The binder covered a mostly helical surface of a DUF1127 domain-containing protein from Rhodobacterales, where leucines and valines lay among acidic, basic and neutral polar side chains. All structures and binding changes described here were computed predictions, with nothing measured in the lab.

Target sequence: MTTLVQTRARAVASLADSVVSFVRDLADASAKRAAYRDTVLQLRALGDRELDDLGVSRWDIETVARRSVYGA

Starting nanobody (VHH): QVQLQESGGGLVQAGGSLRLSCAASGTTFSRQILGWYRQAPGKQREWVAGILPAGFAVYADFVKGRFTISRDNAKNTVFLQMNSLKPEDTAVYYCNRIASRSEDSELPWGKGTQVTVSS

In silico complex, binder last:
């Protein structure tokens, strides 16, 4: 009985850790998606001179934004 | 209201290094595309480097791997590490956000920080 109670308490604690980790991952993914959209919007709002300075083609905006937020 | 303060410039021999800093007050850098610019005497201000909000960096061709731009959003600060400095890098260096040229997008320029590279 004591051993089963200890095993269940550890399982509950492990499940709670898993839920906390999952919620954190969702929040992180949401923040990255917002950062990606903001980056795309900012790059698309730039004029040709500013994009030329950055070396970013309008065709590459989404690729650059994705690399910025999701790539290493 | 908004103030940009560049620092870290100085006199250095060719081949030397400097680290520039730019702190902002009255605005928040964290979601902005930031850049370093420079202006040599008698020349127009030119773009040197840019950094996206998440840290992706881009550089002017003349940098050729010698400079590194970085940001610390918690300190509201952007940096420029300059290595292998050449006399042609002599200029006043400025930071600002990189945005479309409209009155809502432009921040007032700071005083800049003088970088002088002797041969």
């Amino acid at each position: 009985m004591t051993t089963l109670v200890q095993t269940r308490a550890r399982a509950v604690a492990s499940l709670a850790d898993s839920v906390v980790s999952f919620v954190r991952d969702l929040a992180d993914a949401s923040a990255k998606r917002a950062a990606y959209r903001d980056t795309v919007l900012q790059l698309r709002a730039l004029g040709d001179r500013e994009l030329d300075d950055l070396g970013v083609s309008r065709w590459d905006i989404e690729t650059v934004a994705r690399r910025s937020v999701y790539g290493a | 209201q908004v103030q940009l303060q560049e620092s870290g410039g100085g006199l250095v021999q060719a081949g030397g290094s400097l680290r520039l800093s730019c702190a902002a007050s009255g605005t928040t850098f964290s979601r902005q595309i930031l850049g370093w610019y420079r202006q040599a005497p008698g020349k127009q201000r030119e773009w040197v480097a840019g950094i996206l909000p998440a840290g992706f960096a881009v550089y002017a061709d003349f940098v050729k791997g010698r400079f590194t731009i970085s940001r610390d959003n918690a300190k509201n600060t952007v940096f420029l590490q300059m290595n292998s400095l050449k006399p042609e890098d002599t200029a006043v260096y400025y930071c600002n956000r990189i945005a479309s040229r409209s009155e809502d997008s432009e921040l007032p320029w700071g005083k800049g920080t003088q970088v002088t590279v002797s041969s």

Numbering runs sequentially along each chain and does not follow an antibody scheme. In the binder's CDR1, Arg31 formed a salt bridge with target Asp38 and a backbone hydrogen bond to target Gln42, while Ile33 rested against target Gln42 and Leu43. In CDR2, Leu52, Ala54 and Phe56 covered the target's Val64 to Val69 stretch. Framework Trp47, Val58 of CDR2 and Ile98 of CDR3 gathered around target Leu54. Each mutant was made from the current lead, meaning the best design up to that point.

## Mutant 1: Leu52 and Ile98

With glutamate in place of Leu52 and glycine in place of Ile98, predicted affinity fell sharply. Leu52 had leaned on target Ser68, and Ile98 had covered target Leu46, Glu50 and Leu54. The mutant could not be placed reliably, so its contacts were unknown. Either the new charge or the lost hydrophobic bulk could have been responsible, and the starting design remained the current lead.

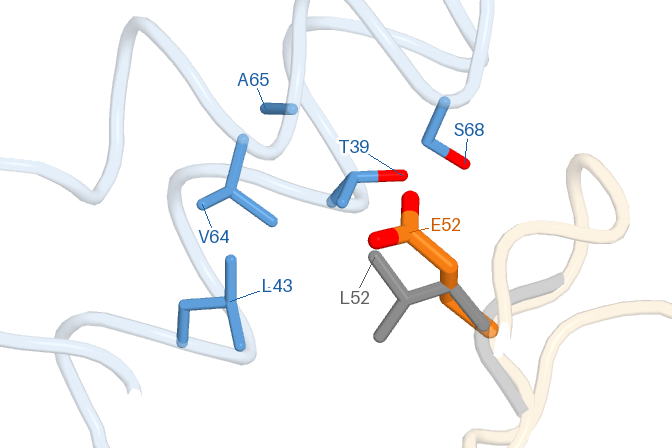
Glutamate in place of Leu52, overlaid on the earlier pose, with the old side chain gray, the new one orange and target Thr39, Leu43, Val64, Ala65 and Ser68 blue. Each close-up shows one of several predicted models, with close polar atoms joined by dashes; the text goes by what most predictions agree on, which may be fewer bonds.

## Mutant 2: Phe56 and Ala99

Arginine in place of Phe56, together with glycine in place of Ala99 in CDR3, scored far below the current lead. The phenyl ring had lain against target Val64, Arg67 and Ser68, whereas Ala99 only grazed target Leu46 and Glu50. No dependable complex emerged. Trading an aromatic ring for a positive charge beside a target arginine was a plausible cause, though glycine may also have loosened CDR3.

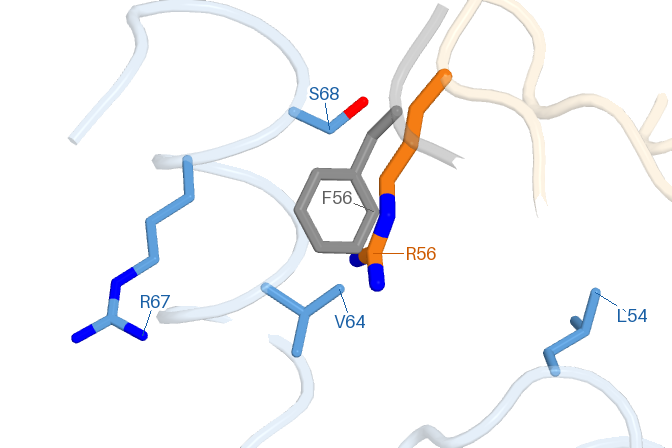
Arginine in place of Phe56, with target Leu54, Val64, Arg67 and Ser68.

## Mutant 3: Gln32 and Ile98

Arginine in place of Gln32 in CDR1 and valine in place of Ile98 gave a predicted gain. Arg32 settled against target Gln42, which the glutamine had only brushed, and the binder's Ile33 gained a backbone hydrogen bond to the same residue. The shorter Val98 kept its contact with target Leu46 but drew back from Glu50 and Leu54. A closer CDR1 fit may have been the benefit, although neither mutation was tested alone. Both were carried forward.

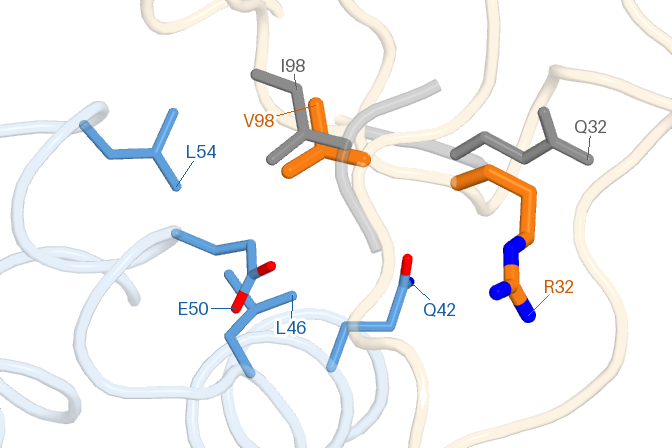
Valine in place of Ile98 and arginine in place of Gln32, with target Gln42, Leu46, Glu50 and Leu54.

## Mutant 4: Val58

With alanine in place of Val58, the nanobody was predicted to bind more tightly. Both side chains sat against target Leu54, so a methyl group was enough to keep that contact. The smaller residue perhaps let the surrounding surfaces fit together more comfortably. This mutant became the current lead.

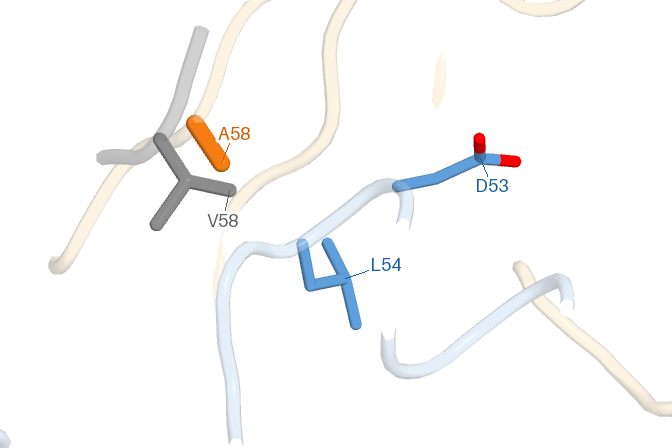
Alanine in place of Val58, with target Asp53 and Leu54.

## Mutant 5: Ala54

Methionine in place of Ala54 left predicted affinity essentially unchanged. It preserved the alanine's contact with target Val69 and also reached target Ala35. The extra contact may have been offset by the cost of ordering a long, flexible side chain, and the mutation was not kept.

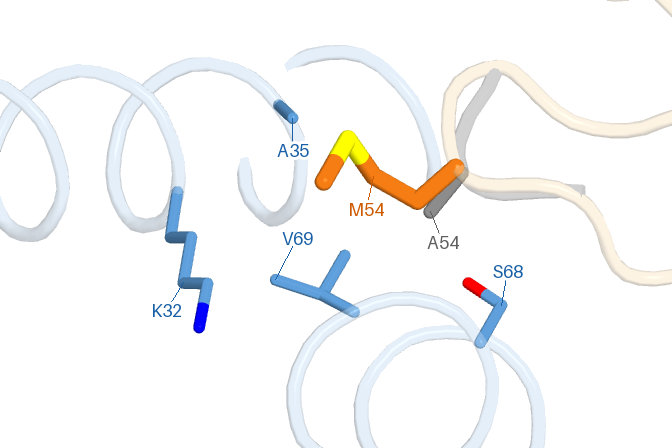
Methionine in place of Ala54, with target Lys32, Ala35, Ser68 and Val69.

## Mutant 6: Leu52

Aspartate in place of Leu52 produced a large predicted loss. In the current lead, the leucine made only light contact with target Thr39, Leu43, Val64 and Ser68, yet the mutant had no convincing binding mode. That uncharged, partly hydrophobic patch probably offered little compensation for stripping water from a carboxylate. The same reading fitted the glutamate in mutant 1.

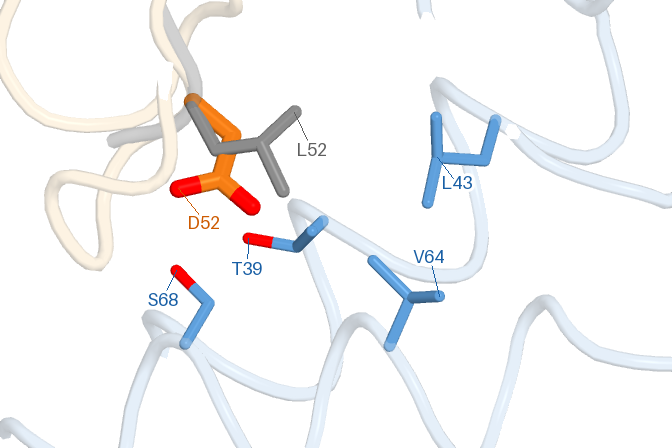
Aspartate in place of Leu52, overlaid on the earlier pose, with target Thr39, Leu43, Val64 and Ser68.

## Mutant 7: Arg32 and Ala99

Glutamine in place of Arg32, paired with glycine in place of Ala99, was expected to hurt binding. Before and after, position 32 only skimmed target Gln42, and position 99 only skimmed target Leu46 and Glu50. The binder's Arg101 also ceased to lie close to target Arg49, which should if anything have eased repulsion. The contacts therefore did not explain the loss.

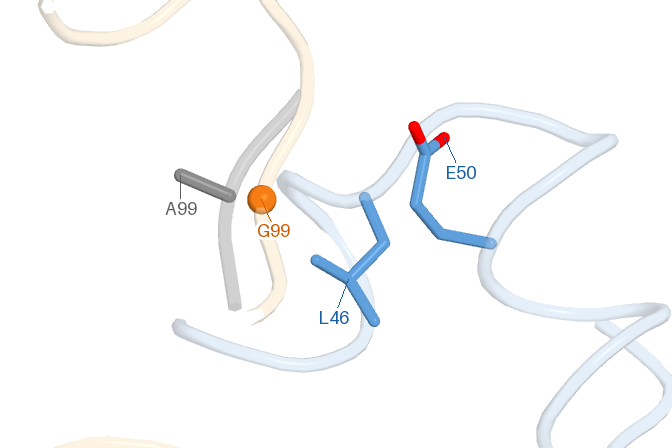
Glycine in place of Ala99, with target Leu46 and Glu50.

## Mutant 8: Ala99

Valine in place of Ala99 scored above the current lead. Like alanine, it hardly touched target Leu46 and Glu50, and the neighboring Val98 lost a contact it had regained with target Glu50, so added packing was not the explanation. A beta-branched residue restricts the backbone and may have steadied CDR3. Val99 was carried forward.

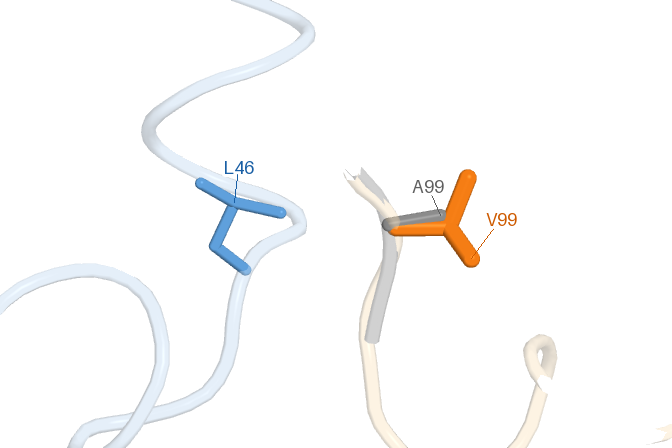
Valine in place of Ala99, with target Leu46.

## Mutant 9: Ala58

Leucine in place of Ala58 lowered predicted affinity. It still met target Leu54, and contacts were added between binder Trp47 and target Leu54 and between binder Ser100 and target Leu46. Alanine had now outscored both valine and leucine, suggesting that there was little room here and that extra bulk shifted the fit unfavorably.

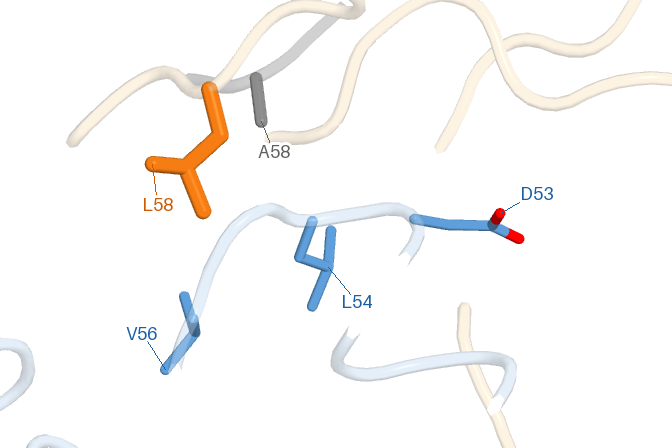
Leucine in place of Ala58, with target Asp53, Leu54 and Val56.

## Mutant 10: Phe56 and Val99

Given tyrosine in place of both Phe56 and Val99, the binder was predicted to bind more weakly. Tyr56 pressed against target Ser68, whereas the current lead's phenylalanine only brushed target Leu54 and Ser68. Tyr99 engaged target Leu46 and Glu50 no more than valine had. Nearby, Val98 gained contact with target Glu50 and Ser100 with target Leu46, but Arg101 lost its backbone hydrogen bond to target Glu50. That bond may have mattered more than the added packing, though neither tyrosine could be singled out.

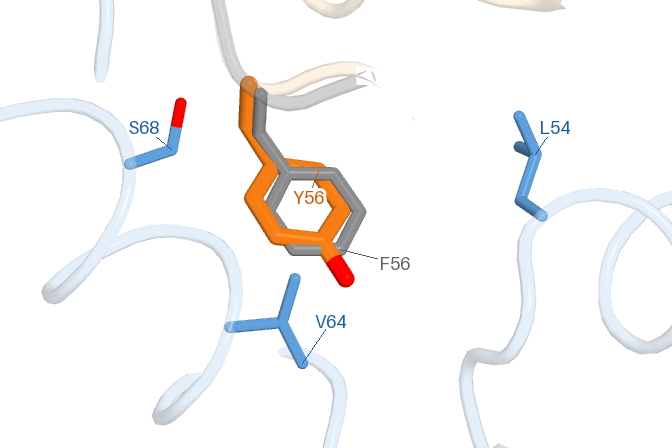
Tyrosine in place of Phe56, with target Leu54, Val64 and Ser68.

## Mutant 11: Arg32

Asparagine in place of Arg32 brought a predicted loss. Both residues made only glancing contact with target Gln42. However, the adjacent Arg31 no longer packed against target Asp38, while Val98 picked up contact with target Glu50. This single mutation showed that arginine was preferred here, possibly because it helped position the rest of CDR1.

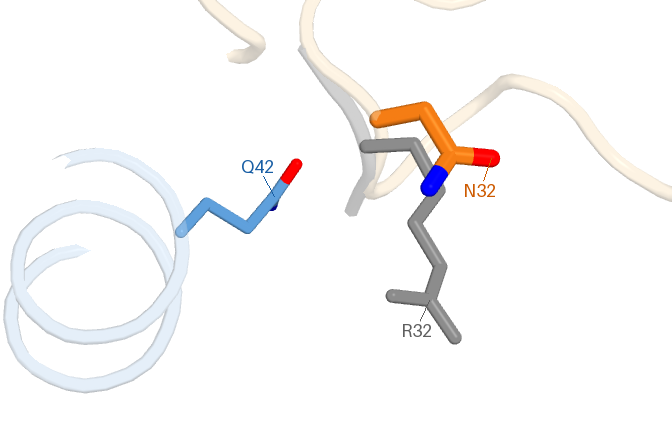
Asparagine in place of Arg32, with target Gln42.

## Mutant 12: Arg32 and Ile33

Serine in place of Arg32 and glutamate in place of Ile33 sent predicted affinity steeply down. Ile33 had combined a backbone hydrogen bond to target Gln42 with packing against target Gln42 and Leu43. The mutant's placement was too uncertain to read contacts from. A carboxylate was probably a poor partner for that leucine, although the removal of Arg32 may have contributed.

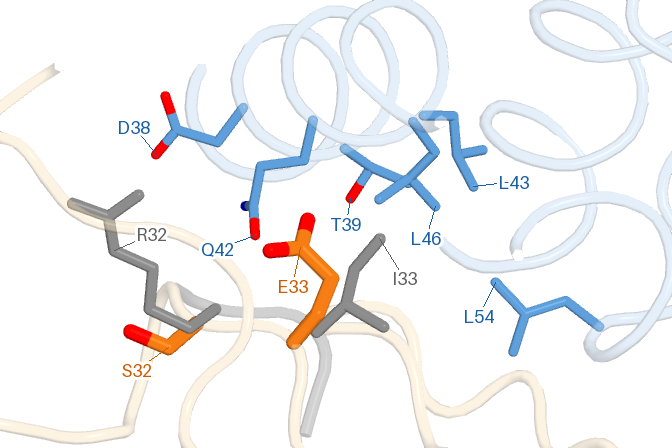
Glutamate in place of Ile33 and serine in place of Arg32, overlaid on the earlier pose, with target Asp38, Thr39, Gln42, Leu43, Leu46 and Leu54.

## Mutant 13: Ile33 and Phe56

Tyrosine in place of Ile33, with leucine in place of Phe56, was expected to hurt badly. Ile33 had fitted closely against target Gln42 and Leu43, while Phe56 lay loosely by target Leu54 and Ser68. No trustworthy pose was obtained for the mutant. Tyrosine may have been too large for the isoleucine's space, or the ring at position 56 may have mattered more than its light contacts implied.

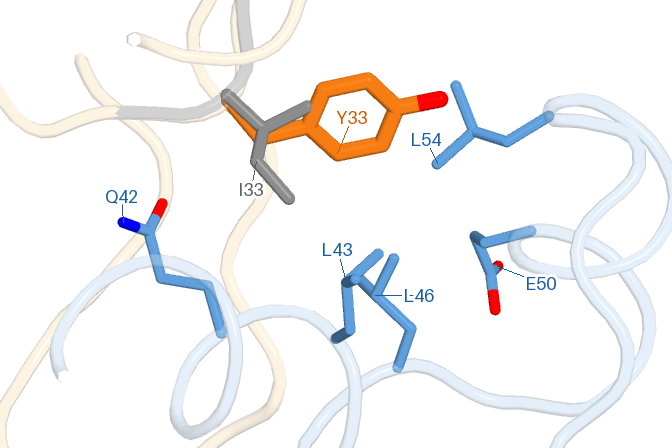
Tyrosine in place of Ile33, with target Gln42, Leu43, Leu46, Glu50 and Leu54.

## Mutant 14: Arg32 and Ile33

The combination of tyrosine in place of Arg32 and leucine in place of Ile33 scored below the current lead. Tyr32 grazed target Gln42 much as arginine had. Leu33 kept the backbone hydrogen bond and packing with target Gln42 but lost target Leu43, while the binder's Leu52 gained contact with target Thr39. Isoleucine's branching may have suited this spot better than its isomer's, but replacing Arg32 could also have accounted for the result.

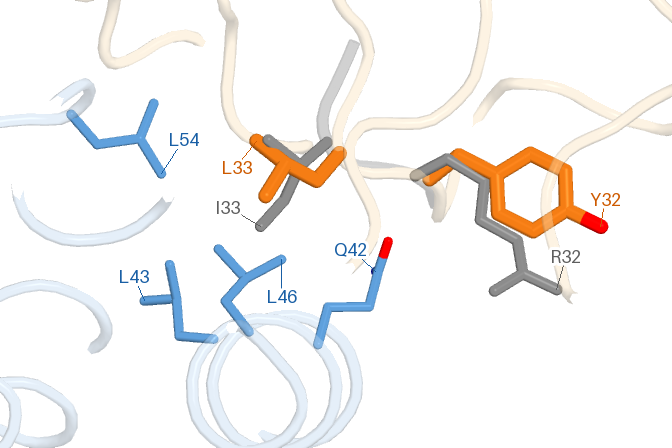
Leucine in place of Ile33 and tyrosine in place of Arg32, with target Gln42, Leu43, Leu46 and Leu54.

## Mutant 15: Val98 and Arg101

Lysine in place of both Val98 and Arg101 made no appreciable difference to predicted binding. Lys98 gave up the valine's contact with target Leu46, lay along target Glu50, Asp53 and Leu54, and formed a salt bridge with that aspartate. Lys101 kept the backbone hydrogen bond to target Glu50 without the close approach to target Arg49. The charge pairing looked better, but desolvation and the lost hydrophobic contact may have cancelled the benefit. Neither mutation was kept.

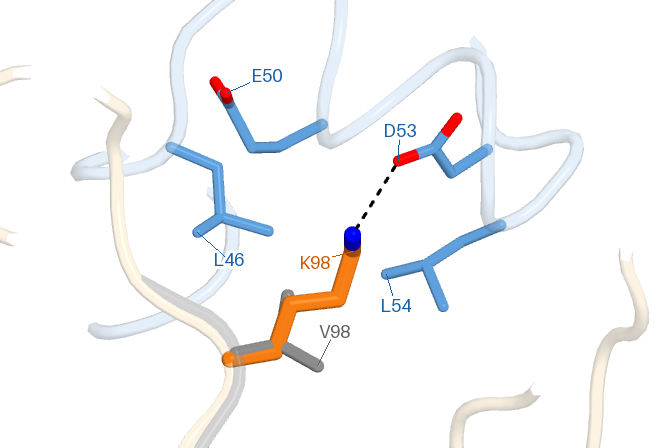
Lysine in place of Val98, with target Leu46, Glu50, Asp53 and Leu54.

## Mutant 16: Arg31 and Pro53

With aspartate in place of Arg31 and leucine in place of Pro53 in CDR2, predicted affinity fell. Asp31 retained the backbone hydrogen bond to target Gln42 but lost the salt bridge and packing with target Asp38. Pro53 had rested on target Thr39, whereas the leucine met target Asp38. Reversing the charge opposite an acidic residue was a likely cost, although losing the rigid proline could also have contributed.

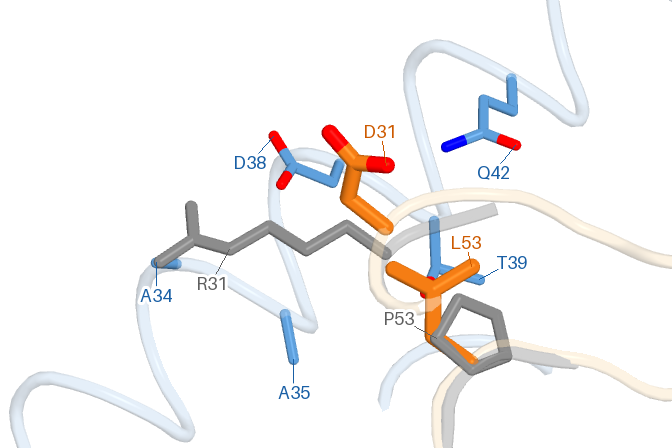
Aspartate in place of Arg31 and leucine in place of Pro53, with target Ala34, Ala35, Asp38, Thr39 and Gln42.

## Mutant 17: Ala54 and Ser100

Glycine in place of Ala54 and asparagine in place of Ser100 in CDR3 were together expected to help. Ser100 had only skimmed target Ala45, Leu46, Gly47 and Glu50. The longer Asn100 hydrogen-bonded to the backbone of target Ala45 and packed against target Leu46. Gly54 had less contact with target Val69 than alanine did, but the binder's Gly55 gained a backbone hydrogen bond to target Ser68, and Leu52 closed onto target Thr39 and Ser68. Glycine may have let CDR2 settle nearer the helix. Either loop could have supplied the gain, and both mutations were kept.

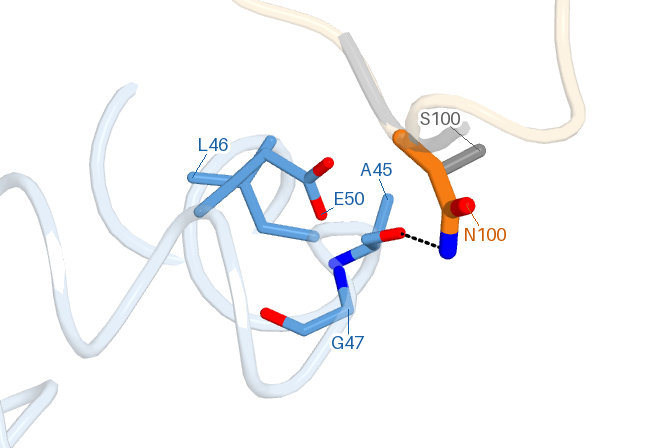
Asparagine in place of Ser100, with target Ala45, Leu46, Gly47 and Glu50.

## The resulting design

Mutant 17 was the best design overall and scored far above the starting nanobody, with a confidently predicted interface. It differed from the start by Arg32, Gly54, Ala58, Val98, Val99 and Asn100.

Final sequence: QVQLQESGGGLVQAGGSLRLSCAASGTTFSRRILGWYRQAPGKQREWVAGILPGGFAAYADFVKGRFTISRDNAKNTVFLQMNSLKPEDTAVYYCNRVVNRSEDSELPWGKGTQVTVSS

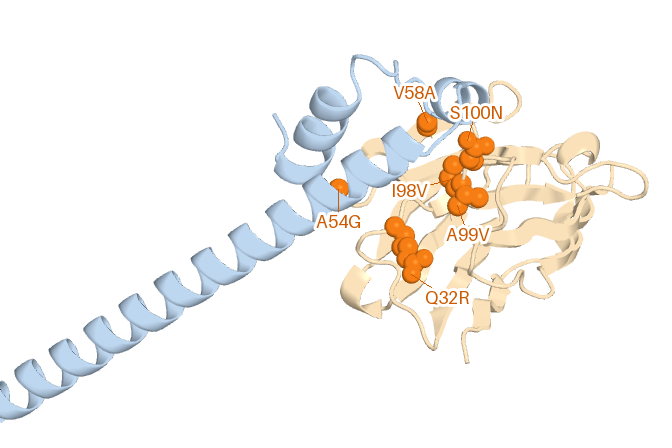
The whole final complex, with the target pale blue, the binder pale orange and the side chains that differ from the start as orange spheres.

In CDR1, the predictions favored arginine at position 31 opposite target Asp38, another arginine at 32, and isoleucine at 33 against target Gln42 and Leu43. In CDR2, they favored nonpolar Leu52, Pro53 and Phe56 over target Thr39, Val64 and Ser68, with a small alanine at 58 against target Leu54. Position 54 tolerated methionine, though the best design had glycine. In CDR3, the favored combination was Val98 on target Leu46, a compact valine at 99 and Asn100 reaching the target backbone, with Arg101 making a backbone hydrogen bond to target Glu50. Only the preferences at 32, 52, 58 and 99 rested on single mutations that changed the outcome.

The predictions argued most clearly against an acidic residue at 52, extra bulk at 58 and asparagine at 32. Paired mutations also cast doubt on acidic residues at 31 and 33, tyrosine at 33, glycine at 98 or 99, and replacing Phe56. Extra contacts, and even a new salt bridge, did not reliably raise predicted affinity. Overall, the predictions favored modestly sized nonpolar side chains against this target's leucines, with hydrogen bonds involving the backbone anchoring all three loops.